# Minibinder variants against replication factor A protein 3

The target is replication factor A protein 3 from Cantharellales.

Target sequence: MEHRTPRVNSARMTSYLGQTVRLTVKVIKLQGSTALVETSDGGQVEVKLVPDANVTDTYVEFIGQVTDAQSLNMLIVTNLGSDVDLKLVDGVVEMMHAHPTIFM

Starting binder sequence: MISAEEVETFLENFRRLARREAPGEVERLVAEAREVLRREGPEAAFRALRAKKPERPLFLLFP

Predicted structure:
Amino acid sequence: MEHRTPRVNSARMTSYLGQTVRLTVKVIKLQGSTALVETSDGGQVEVKLVPDANVTDTYVEFIGQVTDAQSLNMLIVTNLGSDVDLKLVDGVVEMMHAHPTIFM
Amino acid sequence: MISAEEVETFLENFRRLARREAPGEVERLVAEAREVLRREGPEAAFRALRAKKPERPLFLLFP
């Protein structure tokens, strides 16, 4: 049975190299085939977009494969609107990792 | 081991993150989880929450 896809922040990216994760972000800049994003713990990550990626909102969640400490290859994007509190998101990420038998 | 205080903190954070999208559904999910917490304890409350799969985007932060 496949695990639920873990939610991560910048600090946890290297723990998931090669794995698929969920990353909740603020979009800083769209630059052709990539997006520069701010993560819930204040880091910056470059996301390689798929063609026709529908990134329309300031806050989004990417599901994607971690390629290095600051890079993600996108699989799915979900638009989350313009009013997301990333500090609260980071609290959720960290609590999930503090209780892996429940969340992972 | 997750504590009752941690479950309450998570429920409040979840409520604050999701309240603008689906306030009625958020309040119902929180109320249900609090009842399980009272009746069966913190791990049961959280597993009951994890079994829910809300369809709205901010509910994707749900365990």

All structures here are predicted, and each verdict on binding is computed from them rather than measured.

## Asn13Ser and Pro63Gln

With Asn13Ser in helix 1 and Pro63Gln at the C-terminus, the mutant is expected to be a stronger binder than the start. Ser13 grazes target Leu88, as the asparagine did, and also Val92. Pro63 had a backbone hydrogen bond to target Arg4 and rested against Phe103, whereas Gln63 only brushes Arg4, Arg7 and Met96.

Elsewhere some contacts disappear, but binder Glu43, Leu61 and Phe62 gain packing against target Ile102, Thr24 and Val92, respectively. This resettling may explain the gain, though neither change can be credited alone. Both are kept, and the mutant becomes the incumbent, the best design so far.

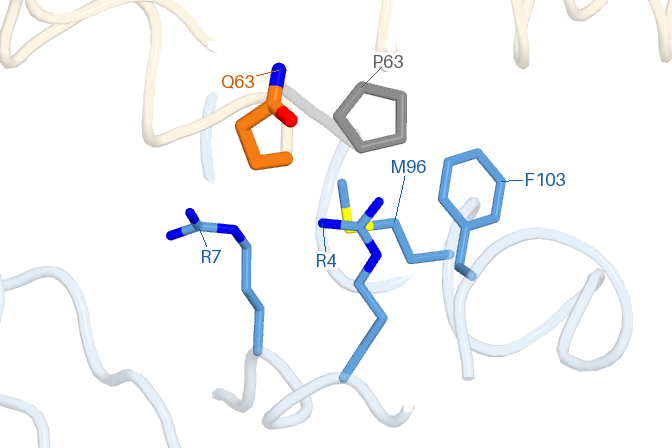
Pro63Gln, with the old side chain gray, the new one orange, and target Arg4, Arg7, Met96 and Phe103 blue. In every panel, a dashed line is a polar contact in that particular model; the text counts only contacts that most of the models share.

## Arg39Thr

Arg39Thr, in helix 2, is expected to leave binding about the same. Neither side chain makes lasting contact with the target, which fits a neutral result despite the lost charge. The incumbent keeps Arg39.

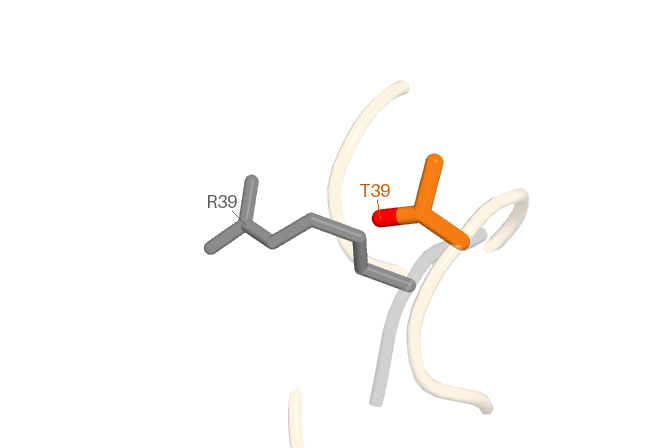
Arg39Thr, with no target residue near enough to draw.

## Phe46Ile

The helix 3 mutant Phe46Ile is expected to be a much stronger binder. Ile46 still sits against target Ile102 and Phe103 but gives up the ring's contact with Met95, while binder Ile2 now reaches target Phe103. A compact, branched hydrophobic side chain may fit this patch with less crowding than an aromatic ring. The change is carried forward.

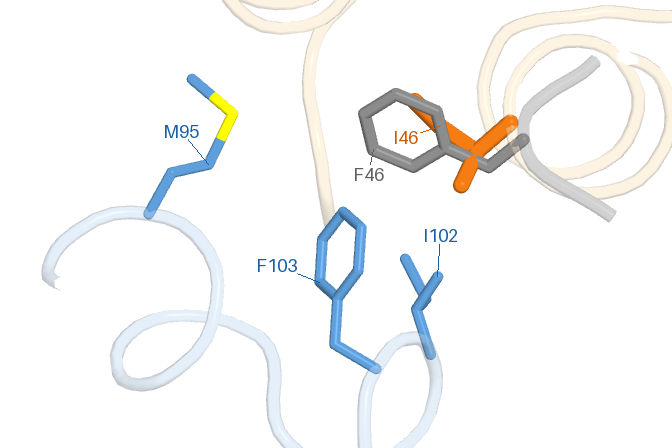
Phe46Ile beside target Met95, Ile102 and Phe103.

## Arg50Trp and Leu58Tyr

Combining Arg50Trp in helix 3 with Leu58Tyr in helix 4 is expected to give a weaker binder. Trp50 lies against target Met96 and Phe103 and removes a positive charge near Arg4, but loses the arginine's hydrogen bond to the Ile102 backbone. Tyr58 abandons the leucine's packing against target Leu80. Either loss could outweigh the relief of charge repulsion, and neither change is kept.

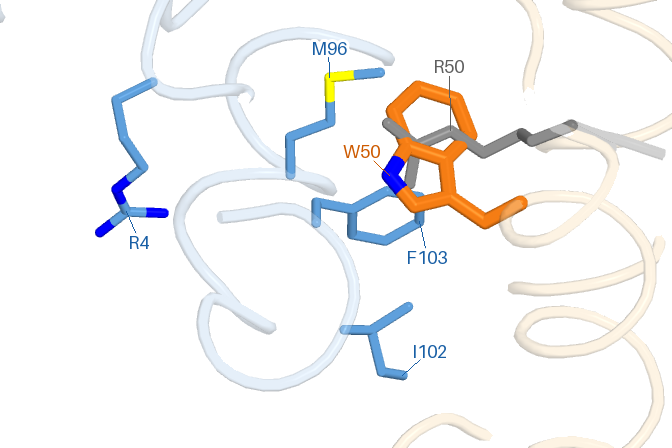
Arg50Trp among target Arg4, Met96, Ile102 and Phe103.

## Phe10Leu and Leu61Arg

A much weaker binder is expected from Phe10Leu in helix 1 together with Leu61Arg in helix 4. The binder docks differently, and its residue 10 trades target Met96 and Phe103 for Leu88 and Gly91, keeping Met95. Leu61 had packed against target Thr24 and Leu80 and made a backbone hydrogen bond to Arg7; Arg61 finds no stable partner. A charge may suit that site poorly, but its effect is not isolated. The incumbent stands.

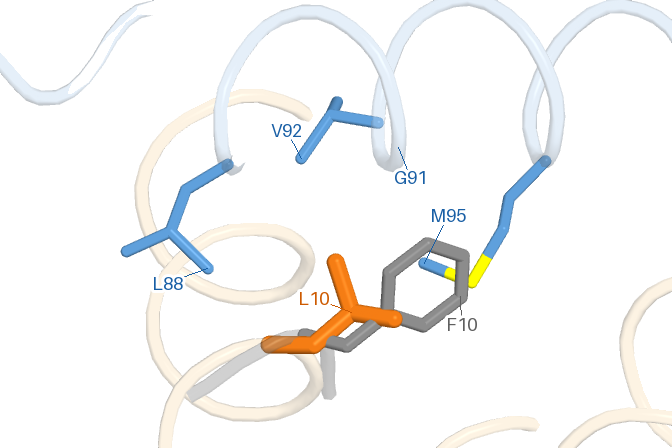
Phe10Leu near target Leu88, Gly91, Val92 and Met95, with the old binder overlaid on the new pose.

## Ile2Leu and Leu60Arg

The mutant carrying Ile2Leu in the N-terminal loop and Leu60Arg in helix 4 is expected to be a stronger binder. Leu2 holds on to target His99 and Ile102 but releases Phe103. Leu60 offered only a backbone hydrogen bond to target Arg7. Arg60 keeps that and adds another to Arg22, a salt bridge with Glu61 and a hydrogen bond to Thr78.

A long, positive side chain suits these acidic and polar groups on the target's strands and plausibly explains the gain, although the changes are not tested separately. Both enter the incumbent.

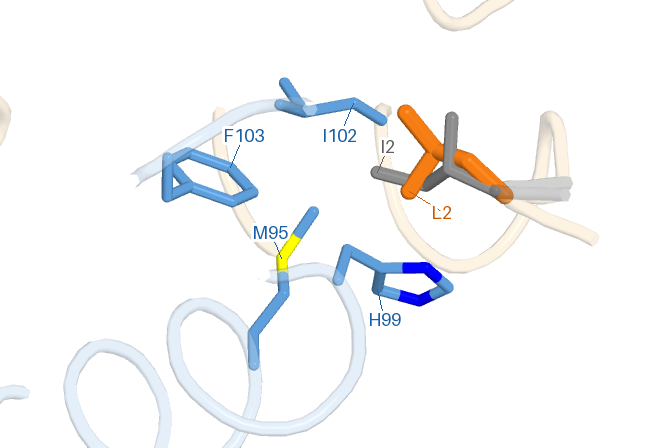
Ile2Leu with target Met95, His99, Ile102 and Phe103.

## Phe10Trp and Phe62Arg

Phe10Trp in helix 1 and Phe62Arg in helix 4 are expected to make a far weaker binder. In the incumbent, Phe10 meets target Met95 and Phe103, and Phe62 covers target Val92. The mutant cannot be placed reliably, so its contacts are unknown. Added bulk or a charge on this nonpolar surface could be responsible. Both changes are dropped.

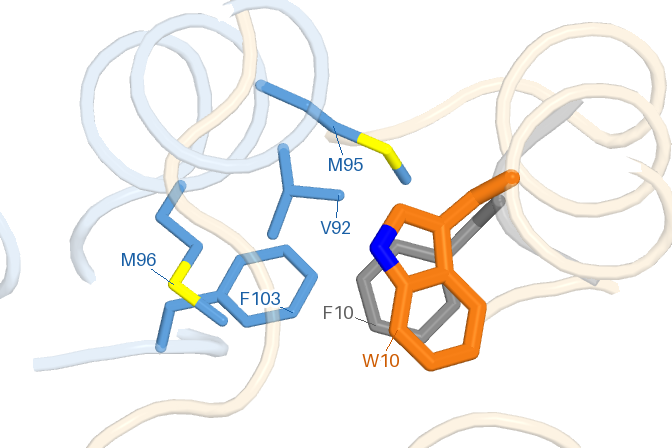
Phe10Trp laid onto the earlier design's pose, with target Val92, Met95, Met96 and Phe103.

## Leu17His and Arg20Val

With Leu17His and Arg20Val, both in helix 1, the design is expected to be a much weaker binder. His17 stays against target Asp85 and Leu88 but exchanges Val89 for Val84. Val20 merely grazes target Asp83 and cannot reproduce the arginine's hydrogen bonds to the Leu80 and Asp83 backbones. Extra packing by binder Phe10 and Phe14 apparently fails to compensate, and the incumbent remains.

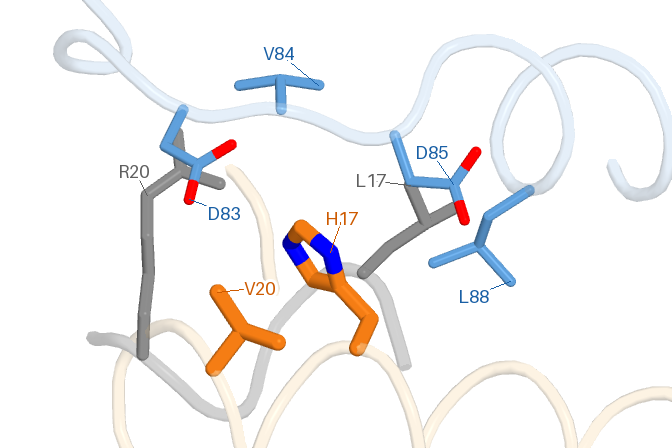
Leu17His and Arg20Val near target Asp83, Val84, Asp85 and Leu88, with the old binder overlaid on the new pose.

## Arg60Gln and Phe62Arg

The helix 4 double mutant Arg60Gln and Phe62Arg is expected to be a far weaker binder. It adopts another pose, in which neither new residue engages the target. Neutral glutamine cannot replace the salt bridge with target Glu61, and arginine is a poor chemical match for Val92, so both changes may contribute. Neither is retained.

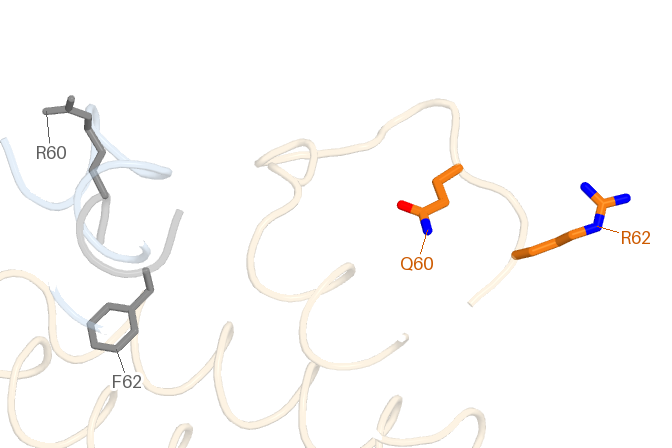
Arg60Gln and Phe62Arg, with the old binder overlaid on the new pose and no target residue in drawing range.

## Leu58Met

On its own, Leu58Met in helix 4 is expected to produce a much weaker binder. The leucine's contact with target Leu80 disappears, methionine forms no steady replacement, and the binder sits differently. Both residues are hydrophobic, so leucine's branched shape seems to matter, consistent with tyrosine losing the same contact. Leu58 stays.

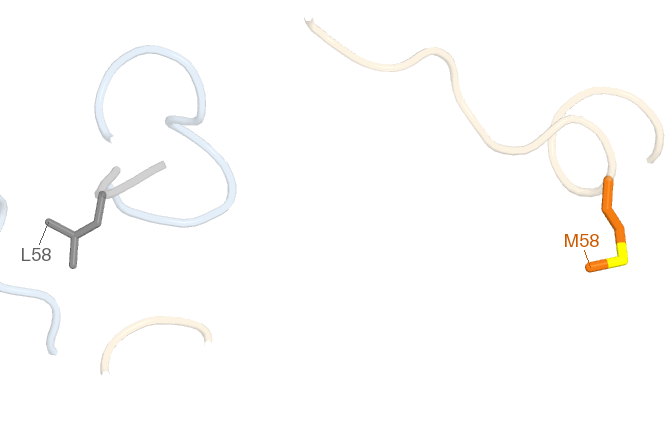
Leu58Met, with the old binder laid onto the new pose and no target residue close enough to show.

## Glu6Leu and Lys53Tyr

Pairing Glu6Leu in helix 1 with Lys53Tyr in the loop after helix 3 is expected to yield a far weaker binder. Glu6 had leaned on target His99 and hydrogen-bonded to it, while Lys53 formed a salt bridge with target Glu2 despite lying near positive Arg4. The replacements cannot make the same polar interactions, which may explain the result, but there is no trustworthy pose to inspect. The incumbent is unchanged.

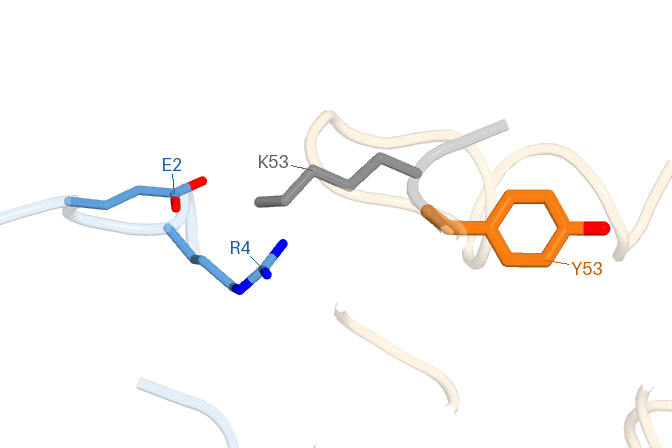
Lys53Tyr laid onto the earlier design's pose, beside target Glu2 and Arg4.

## Phe62Ile

Phe62Ile alone, in helix 4, is expected to make the design a much weaker binder. Packing against target Val92 is lost, and Ile62 has no lasting contact in the altered pose. The ring's reach or broad face is probably needed here, even though the same substitution helped at binder position 46. Phe62 is retained.

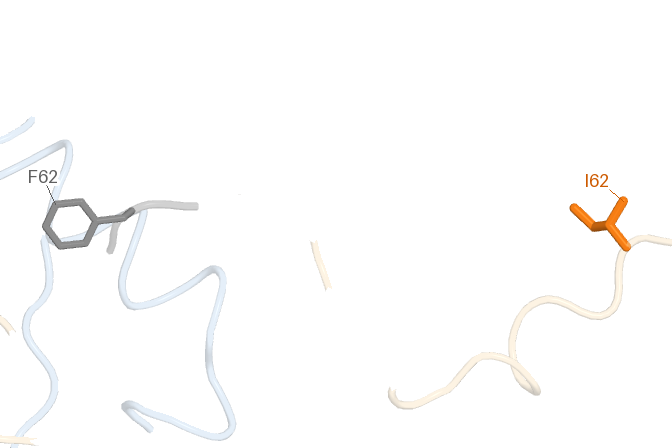
Phe62Ile, with the old binder overlaid on the new pose and no target residue near enough to draw.

## Arg20His and Glu43Ile

A weaker binder is expected when Arg20His in helix 1 accompanies Glu43Ile in helix 3. His20 only skims target Asp83, losing the hydrogen bonds to the Leu80 and Asp83 backbones. Ile43 rests on target Ile102 as the glutamate did, but binder Ile46 loses its own contact there, and binder Lys53 loses its salt bridge. Histidine may be too short to stand in for arginine, though either change could contribute. Both are set aside.

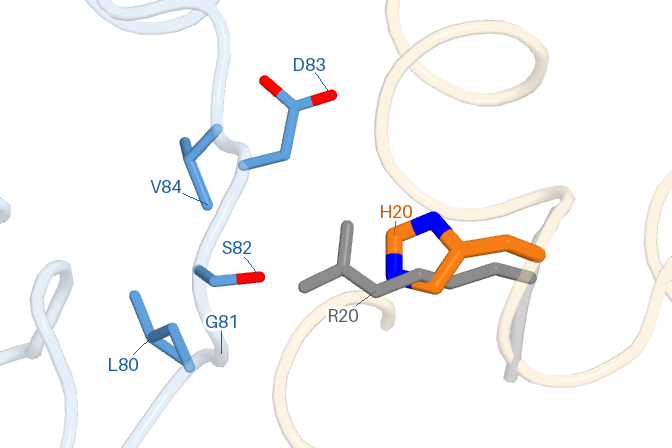
Arg20His alongside target Leu80, Gly81, Ser82, Asp83 and Val84.

## Arg20Glu and Lys53Ile

The mutant with Arg20Glu in helix 1 and the loop change Lys53Ile is expected to be a much weaker binder. Neither new residue holds the target, so the hydrogen bonds to its Leu80 and Asp83 backbones and the salt bridge to its Glu2 are gone. The binder shifts, rearranging contacts around target His99. Glutamate cannot donate hydrogen bonds to backbone carbonyls and may be repelled by the target's acidic loop. The incumbent stands.

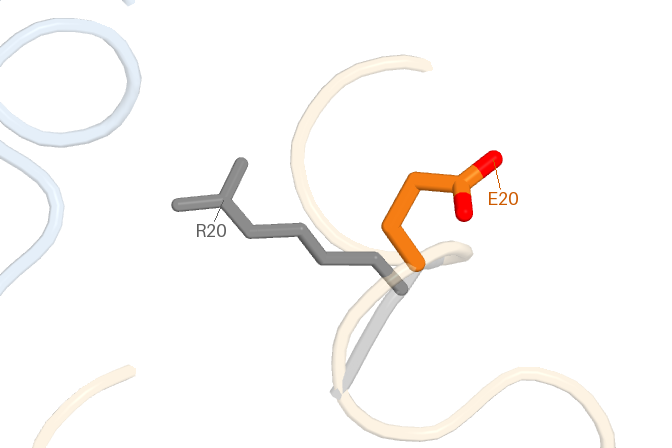
Arg20Glu, with the old binder laid onto the new pose and no target residue in drawing range.

## Gly24Asp and Val36Ala

Gly24Asp and Val36Ala, both in helix 2, are expected to give a far weaker binder. Neither position steadily touches the target before or after, so direct contacts do not explain this. Binder Arg20 nevertheless loses its hydrogen bonds to the target backbone, and binder Glu6 its packing against target His99, perhaps through an effect on the binder's fold. The changes are discarded.

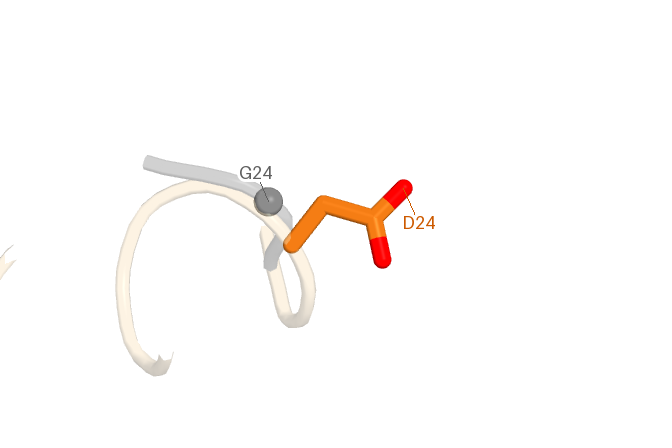
Gly24Asp, with no target residue close enough to show.

## Leu2Ser and Phe10Leu

With Leu2Ser in the N-terminal loop and Phe10Leu in helix 1, a much weaker binder is expected. Ser2 lets go of target His99 and Ile102, and Leu10 keeps target Met95 but not Phe103. The pose shifts, and binder Glu6, Arg16 and Leu17 also lose packing. Shrinking both hydrophobic side chains may loosen helix 1 along its length. Neither change is kept.

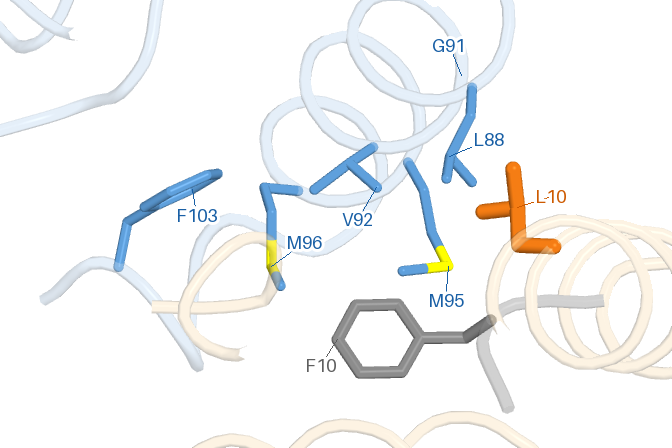
Phe10Leu with target Leu88, Gly91, Val92, Met95, Met96 and Phe103.

## Ser13Val and Ile46Val

Ser13Val in helix 1 plus Ile46Val in helix 3 is expected to make a far weaker binder. Local contacts offer little explanation: Val13 packs against target Leu88, which serine only grazed, and Val46 still meets target Ile102 and Phe103. Farther away, binder Leu17 loses target Asp85 and binder Arg20 loses its hydrogen bonds to the target backbone, suggesting that the end of helix 1 seats less well. The incumbent remains.

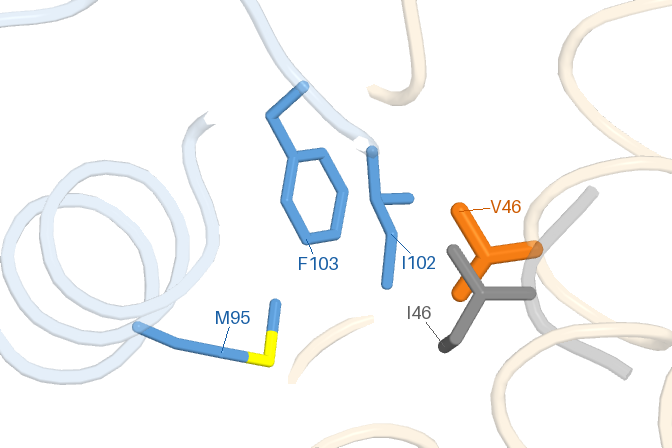
Ile46Val beside target Met95, Ile102 and Phe103.

## Phe10Trp and Lys53Tyr

The mutant combining Phe10Trp in helix 1 with the loop change Lys53Tyr is expected to be a weaker binder. Trp10 preserves the contacts with target Met95 and Phe103. Tyr53 forfeits the salt bridge to target Glu2, and binder Arg50 loses its hydrogen bond to the target's Phe103 backbone. Tryptophan can apparently fit, so the polar losses may matter more, though the pair does not prove it. Both changes are dropped.

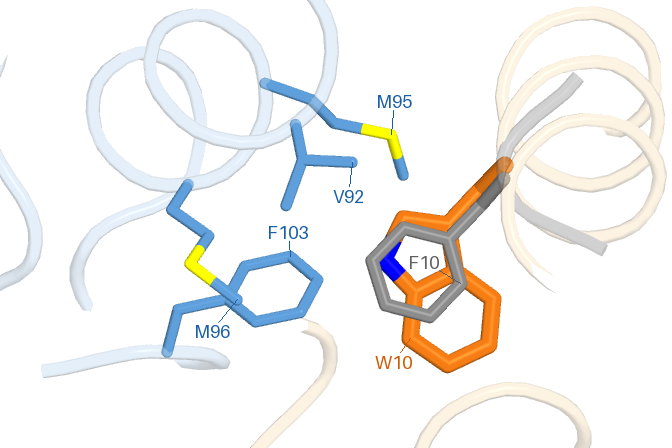
Phe10Trp among target Val92, Met95, Met96 and Phe103.

## The resulting design

The best-ranked variant carries Ile2Leu, Asn13Ser, Phe46Ile, Leu60Arg and Pro63Gln. It is expected to be a much stronger binder than the start, and its interface is predicted with confidence.

Final sequence: MLSAEEVETFLESFRRLARREAPGEVERLVAEAREVLRREGPEAAIRALRAKKPERPLFRLFQ

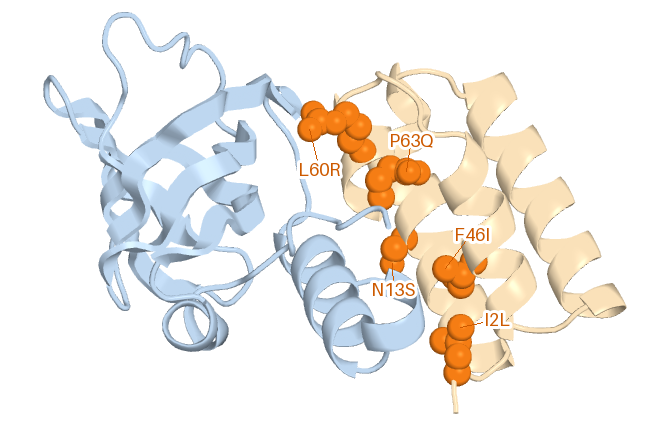
The whole final complex, with the target pale blue, the binder pale orange and side chains that differ from the start as orange spheres.

## What this target wants from a binder

The predictions favor closely fitted hydrophobic side chains against the target's helices. Binder Leu2, Phe10 and Ile46 together cover target Met95, His99, Ile102 and Phe103, while binder Leu17 and Phe62 cover target Leu88, Val89 and Val92. On the strands, binder Leu58 meets target Leu80 and binder Leu61 meets target Thr24. Single changes give the clearest evidence that shape counts: isoleucine is preferred to phenylalanine at binder position 46, phenylalanine to isoleucine at 62, and leucine to methionine at 58.

Around this packing, the predictions favor charged side chains that reach specific partners. Binder Arg20 and Arg50 hydrogen-bond to the target backbone, and binder Arg60, Lys53 and Glu6 pair with target Glu61, Glu2 and His99, respectively. These preferences come from paired changes, so each is less certain.

The lower-ranked mutants suggest avoiding charges at binder positions 61 and 62, smaller side chains at 2 and 10, and replacements for Arg20 that cannot reach and donate hydrogen bonds to the target backbone. Even helix 2 calls for care, since changes there can sharply weaken predicted binding without touching the target.